# Editing a minibinder against a 3-hydroxyacyl-CoA dehydrogenase domain

The starting design is a 78-residue minibinder with two helices. Its target is a bacterial 3-hydroxyacyl-CoA dehydrogenase C-terminal domain-containing protein, possibly represented here by a single domain. None of these binders has been made or assayed: all structures and binding effects are computed.

Target sequence: MKKEQSGYVLDSLLIPLLVAGLKLWANGVADAATIDKTWMIATGSPFGPMAILDKNGMKTNYNIFNELAKTDPSLQQPAEKLKAELVDTNKLGEATGEGFYQYPNPAYLAKDFLSLSD

Starting design: SSEREEKKKKLLKILRAILKEIKKFFLNLFDRIAKNYEKNGFSSDEDREELEEYLKEAFEFMSDMRDRNEKRIERYFS

Structure prediction before any mutation:
């Protein structure tokens, strides 16, 4: 399993990143695009956590975060905000044309998304 | 310029917040693992090995995280 899943460890580290992105967004620290720009610039990743949440789908995300909230109360309000603002409004991510971003032309695919000047 | 310096400061602040939340996640996970091990032990050698590998890679990630990623942002704005 581990050898055939060389990216498994990276996948296992993904949840902490998604949790971090969700909490920053939910607590008003930064908007989704700014969180993603920060991560993409800092790491060279082609995507940040909020774009990945849109790719996962908000129902799946909510189920994961709601389960984690059973042992981490700091996730209760973020999970509820995700549900109220995205799940309940059918902004389920890429598959529905809207999540944190609009599809098919989300901001993180724009040539100037990481631009330092404008 | 002053505008570039402000953008850099903002992104560094947000990066540090991201890394702080990642650290909190791992600390909570480590605490839960310690309590579960004390109560139940590991269910198999495969489960123990998988967890140890995850923790090793999480530690290596955390050890590099602050310095490396902050330097990339600094370089991006240089």
């Amino acid at each position: 399993m581990k050898k055939e899943q060389s990216g498994y460890v990276l996948d296992s580290l993904l949840i902490p990143l998604l949790v971090a992105g969700l909490k920053l967004w939910a607590n008003g620290v930064a908007d989704a695009a700014t969180i993603d720009k920060t991560w993409m610039i800092a790491t060279g990743s082609p995507f940040g956590p909020m774009a990945i949440l849109d790719k996962n789908g908000m129902k799946t995300n909510y189920n994961i975060f709601n389960e984690l909230a059973k042992t981490d109360p700091s996730l209760q309000q973020p999970a509820e905000k995700l549900k109220a603002e995205l799940v309940d409004t059918n902004k389920l991510g890429e598959a529905t044309g809207e999540g944190f971003y609009q599809y098919p032309n989300p901001a993180y695919l724009a040539k100037d998304f990481l631009s330092l000047s404008d | 310029s002053s505008e570039r310096e402000e953008k850099k400061k903002k992104l560094l602040k947000i990066l540090r917040a991201i890394l702080k939340e990642i650290k909190k996640f791992f600390l909570n996970l480590f605490d839960r693992i310690a309590k579960n091990y004390e109560k139940n032990g590991f269910s198999s050698d495969e489960d123990r090995e998988e967890l140890e590998e995850y923790l090793k890679e999480a530690f290596e990630f955390m050890s590099d995280m602050r310095d490396r990623n902050e330097k990339r942002i600094e370089r991006y704005f240089s």

The binder's first helix lays L11, I14, L15, I18, I22, F25 and F26 across a largely nonpolar target surface that includes P16, L17, T38, W39 and A42. Binder E21 forms a salt bridge with target K23. From the second helix, R72 and Y76 hydrogen-bond to the target backbone at A42 and L114, respectively.

Each trial is compared with the template, the best design so far, which is initially the starting design.

## I to T at position 18, F to M at position 26

In the template, binder I18 packs against target T38 and W39, and binder F26 against target P16. The pair of edits is predicted to leave binding about the same, so the template stays. T18 keeps only W39, while M26 touches target L13 as well as P16. Binder L15 and L19 also meet W39, perhaps compensating for the smaller threonine.

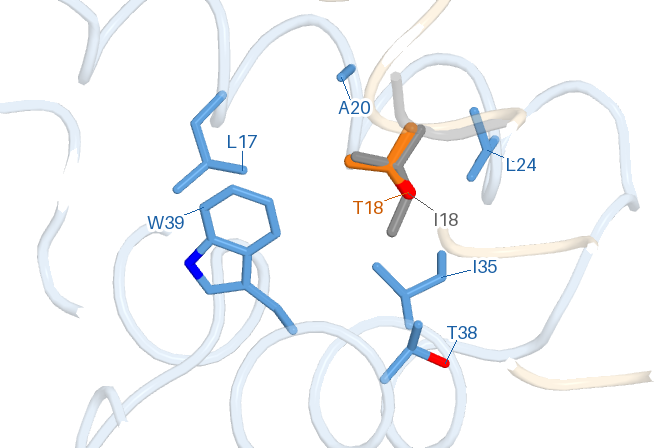
I to T at position 18 near target T38 and W39, with the old side chain gray, the new one orange and target residues blue. The close-ups each come from a single predicted structure, whose polar contacts are dashed; only those that persist from model to model count as bonds in the text.

## Y to F at position 54

Binder Y54, on the second helix, rests against target S12. The predicted effect of removing its hydroxyl is neutral, and the edit is dropped. F54 contacts target V9 instead, and binder F61 gains target L10, suggesting an even trade of contacts.

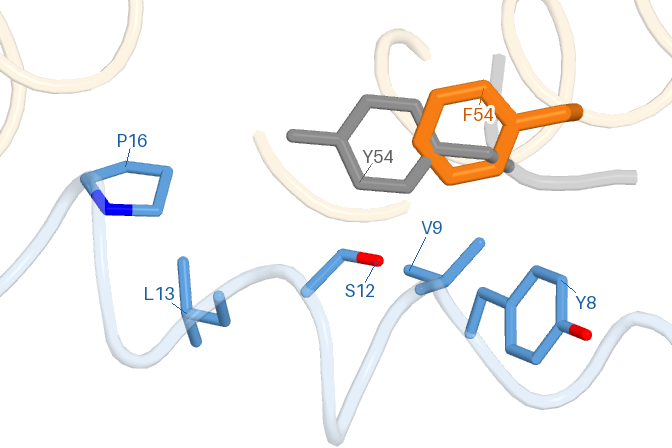
Y to F at position 54, beside target V9 and S12.

## E to Y at position 21

Besides its salt bridge to target K23, binder E21 packs against that lysine and A20. With tyrosine, the design is less likely to bind, by the model, and is set aside. Y21 spreads over target P16, V19, A20 and K23 but cannot form the salt bridge. The ring may be too bulky here; touching more residues need not mean fitting better.

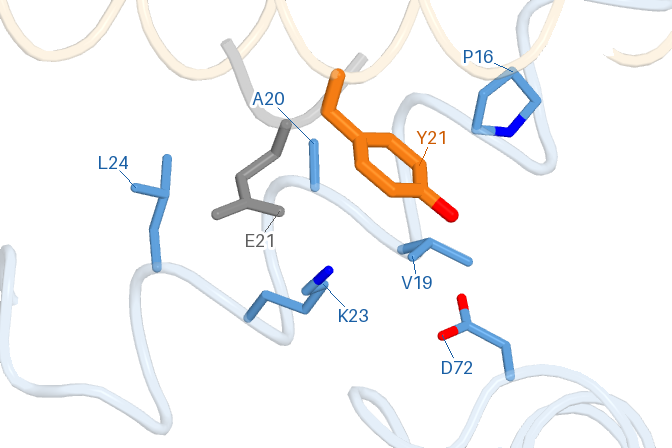
E to Y at position 21, with target P16, V19, A20 and K23.

## F to D at position 25, Y to F at position 76

Binder F25 covers target I15, P16 and V19. Binder Y76 packs against target I41 and L116 and hydrogen-bonds to the L114 backbone. The predicted effect is negative, and neither edit is kept. D25 retains only P16 and brings its negative charge close to target D72, while F76 keeps its packing but loses the hydrogen bond. Either change could be responsible.

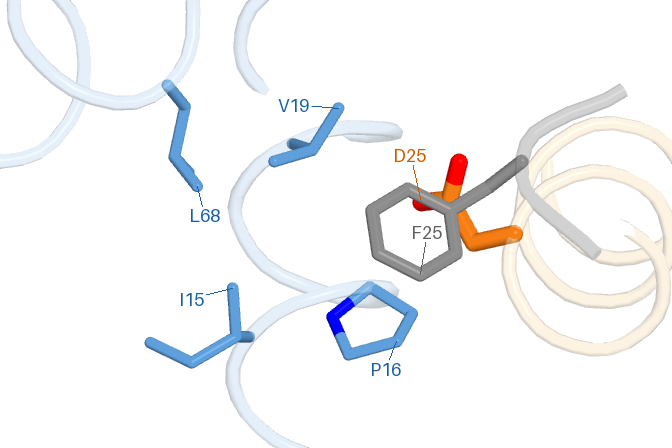
F to D at position 25, near target I15, P16 and V19.

## I to L at position 18

This edit rearranges the branching of the binder side chain that touches target T38 and W39. The design is about as likely to bind, by the model, and the template holds. L18 turns to target A20, L24 and I35, apparently exchanging one nonpolar patch for a comparable one.

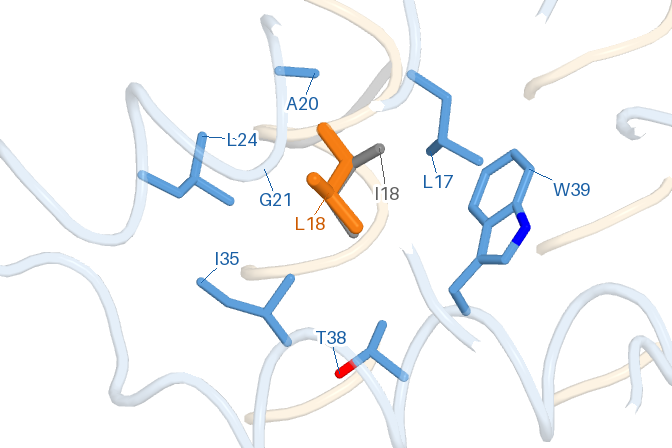
I to L at position 18, among target A20, L24, I35, T38 and W39.

## E to I at position 21, F to Y at position 77

Binder E21 pairs with target K23, and binder F77 leans on target L116. Together the edits are predicted to impair binding and are discarded. I21 packs against target A20, K23 and L24 without a salt bridge, and Y77 adds target I41. A branched hydrophobic residue may fit poorly at position 21, but its effect cannot be separated from the tyrosine's.

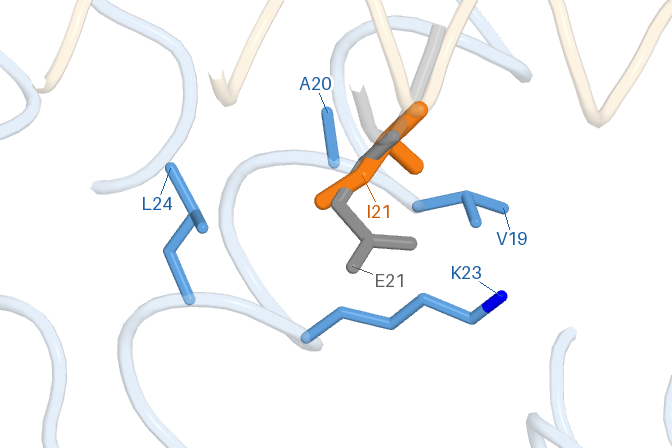
E to I at position 21, facing target A20, K23 and L24.

## I to M at position 22

Binder I22 sits against target P16 and L17. Predicted binding hardly changes, so isoleucine remains. The longer, flexible M22 keeps both contacts and reaches target L13 and W39. There seems to be room for it, although the added contacts bring no evident gain.

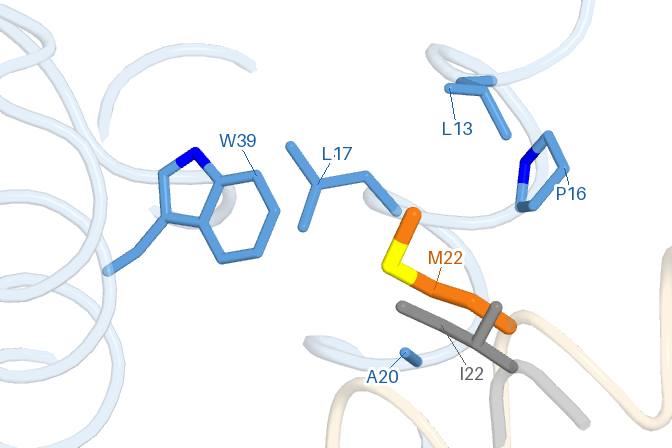
I to M at position 22, with target L13, P16, L17 and W39.

## I to V at position 18, E to N at position 21

Binder I18 lies on target T38 and W39, while binder E21 meets target A20 and K23. The predicted effect is strongly negative, and the template is retained. No reliable bound arrangement emerges, so contacts cannot explain the result. Reduced packing and a lost charge might add up, but neither edit is tested alone.

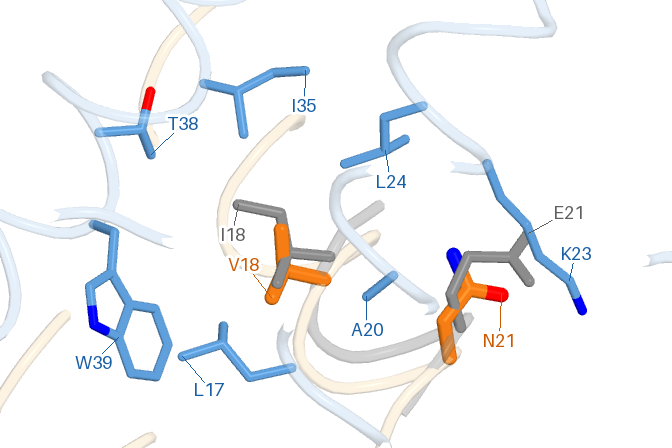
I to V at position 18 and E to N at position 21, near target A20, K23, T38 and W39.

## L to H at position 11, E to A at position 50

Binder L11 touches target T38, whereas binder E50 has no lasting contact with the target. The predicted effect is neutral, and both edits are left behind. H11 packs against T38 and hydrogen-bonds to it, and A50 only grazes target M1. Binder I18, I22 and F25 each lose a contact, which may offset the gains.

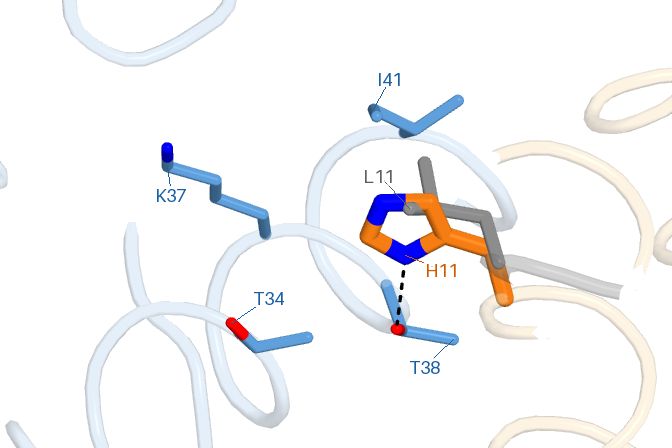
L to H at position 11, beside target T34, T38 and I41.

## E to R at position 21

This edit reverses the charge of the binder residue paired with target K23. It is predicted to impair binding severely and is rejected. The complex cannot be modelled with confidence, but a long, positive side chain facing a lysine plausibly brings both repulsion and crowding.

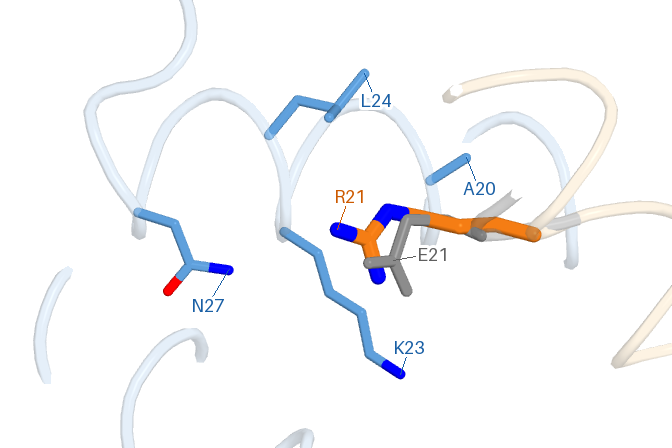
E to R at position 21, near target A20, K23 and L24.

## L to V at position 11

Binder L11 packs against target T38. Shortening it makes no appreciable difference to predicted binding, and the template stands. V11 still reaches T38, so leucine's extra length seems unnecessary.

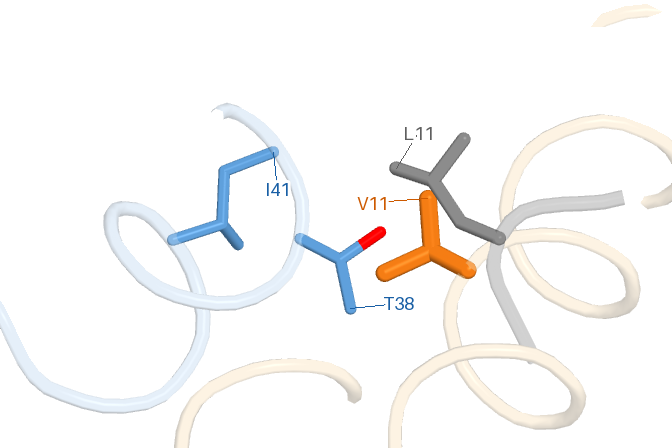
L to V at position 11, with target T38 and I41.

## R to K at position 32, Y to L at position 54

Binder R32 rests on target T71, and binder Y54 on target S12. By the model, the variant is no more or less likely to bind, and it is not adopted. K32 hydrogen-bonds to T71, while L54 has no persistent target contact. The ring at position 54 may be dispensable, unless the lysine is making up for its loss.

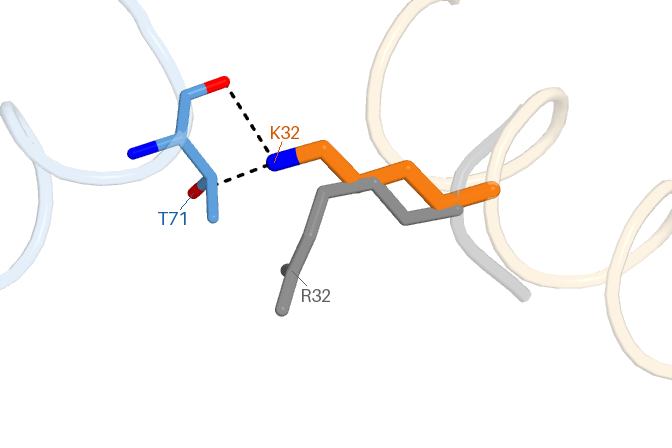
R to K at position 32, next to target T71.

## E to V at position 53, R to Y at position 72

Binder E53 makes no consistent target contact. Binder R72 packs against target A42 and T43 and hydrogen-bonds to the A42 backbone. The variant is less likely to bind, by the model, and goes no further. V53 also stays clear of the target, while Y72 keeps only the packing on A42. Losing arginine's hydrogen bond and reach is the likelier cause, though valine could affect the binder's own helix.

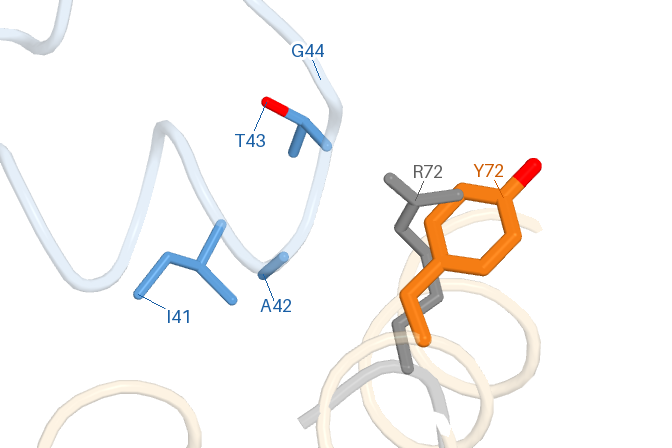
R to Y at position 72, beside target A42 and T43.

## N to H at position 28, Y to P at position 76

Binder N28 only brushes target T71 and D72, while binder Y76 engages target I41, L114 and L116. The predicted effect is sharply negative, so the template is unchanged. There is no dependable model of this complex. Proline is the natural suspect, since it removes the ring and hydroxyl and tends to disrupt helices, but histidine may contribute.

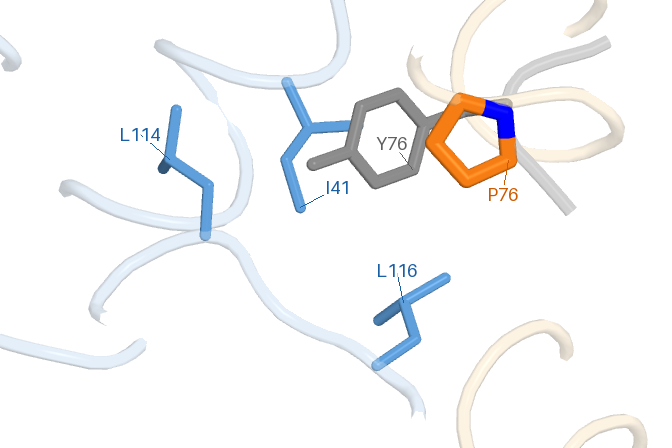
Y to P at position 76, near target I41, L114 and L116.

## F to S at position 25, N to G at position 69

Binder F25 lies over target I15, P16 and V19, and binder N69 against target A42. The pair is predicted to improve binding, and this design becomes the template. S25 keeps P16 and V19, and G69 scarcely touches A42. Meanwhile, binder L29 gains target I15 and P16, and binder F61 gains target L10. Smaller residues may let the helices settle better, and serine lacks the charge of the earlier aspartate. Neither edit can be credited alone.

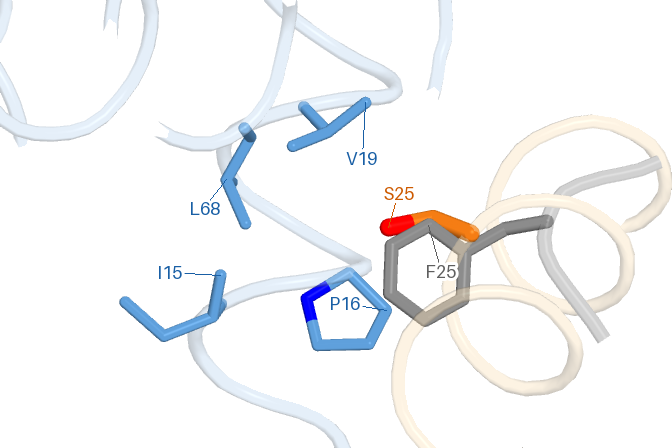
F to S at position 25, with target I15, P16 and V19.

## L to S at position 11

In the new template, binder L11 only skims target T34, T38 and I41. The predicted effect of serine is neutral, and leucine stays. S11 makes marginal contact with T38. Together with the histidine and valine results, this suggests that little depends on this side chain.

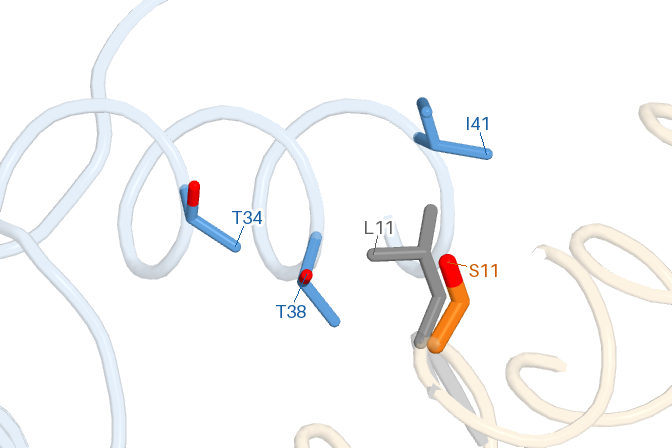
L to S at position 11, near target T34, T38 and I41.

## I to A at position 14, G to T at position 69

Binder I14 packs against target A30 and T38, and binder G69 lies just within reach of target A42. These edits are predicted to impair binding and are not carried forward. A14 loses A30, T69 packs against A42, and binder M65 loses target W39. Alanine may leave a gap, threonine may hold the second helix away, or both.

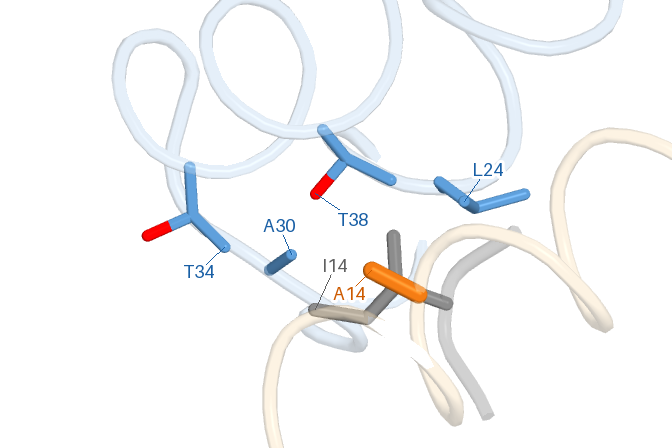
I to A at position 14, with target A30 and T38.

## E to A at position 21

Binder E21 still contacts target A20 and forms its salt bridge with K23. Predicted binding is essentially unchanged, and the template keeps glutamate. A21 touches only A20. The salt bridge therefore seems dispensable in this template, and the earlier losses may owe more to what was introduced, or to accompanying edits, than to its removal.

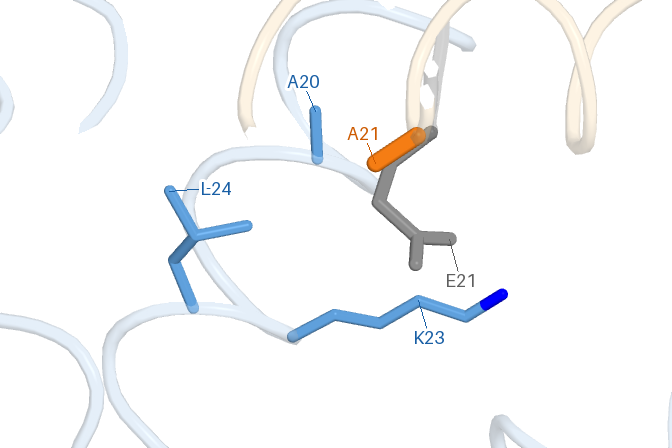
E to A at position 21, facing target A20 and K23.

## I to M at position 22, with S25 and G69 present

In this template, binder I22 touches target P16, L17 and W39. The predicted effect is positive, and the variant becomes the template. M22 contacts the same residues, and binder I18 loses target T38, so the contacts do not explain the gain. Since this edit was neutral in the starting design, methionine's flexibility may suit the fit created by S25 and G69.

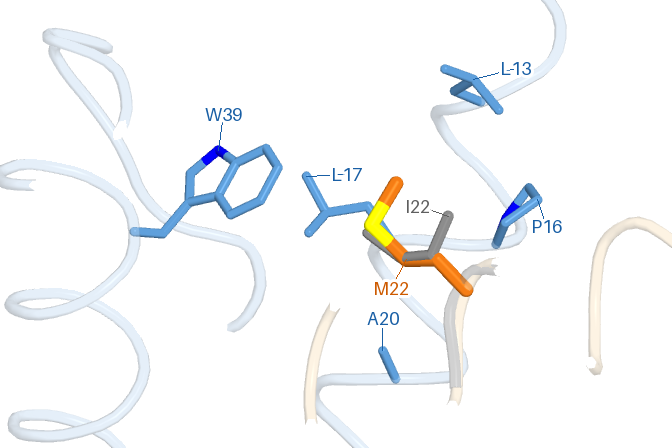
I to M at position 22, among target L13, P16, L17 and W39.

## The resulting design

The best design carries I to M at position 22, F to S at position 25 and N to G at position 69. By the model, it is far more likely to bind than the starting design, and its interface is predicted with confidence.

Final design: SSEREEKKKKLLKILRAILKEMKKSFLNLFDRIAKNYEKNGFSSDEDREELEEYLKEAFEFMSDMRDRGEKRIERYFS

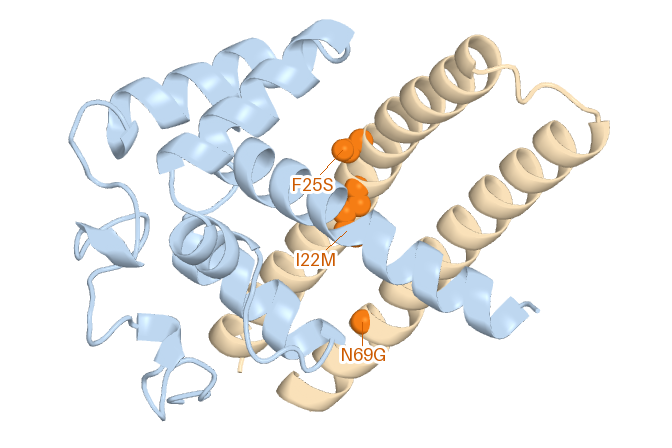
The final complex, with the target pale blue, the binder pale orange and the side chains that differ from the start as orange spheres.

## What this target wants from a binder

The predictions favor nonpolar coverage of target L13, P16, L17 and W39, shared among binder I18, M22, F26, L29, F61, M62 and M65. They also favor keeping a substantial hydrophobic residue at binder position 14, against target A30 and T38, and small, uncharged residues at positions 25 and 69. The evidence for those three comes from paired edits. With the small residues in place, methionine is preferred to isoleucine at position 22.

At the end of the second helix, the predictions favor retaining binder R72 and Y76, which combine packing with hydrogen bonds to the target backbone. Binder position 21, opposite target K23, accepts glutamate or, in the later template, alanine. Positions 11 and 54 appear permissive.

The predictions argue against positive charge or a bulky ring at binder position 21 and, less directly, against isoleucine or asparagine there, an acid at position 25 near target D72, and proline at position 76. Throughout, they favor side chains that fit with their neighbors over those that merely touch more of the target.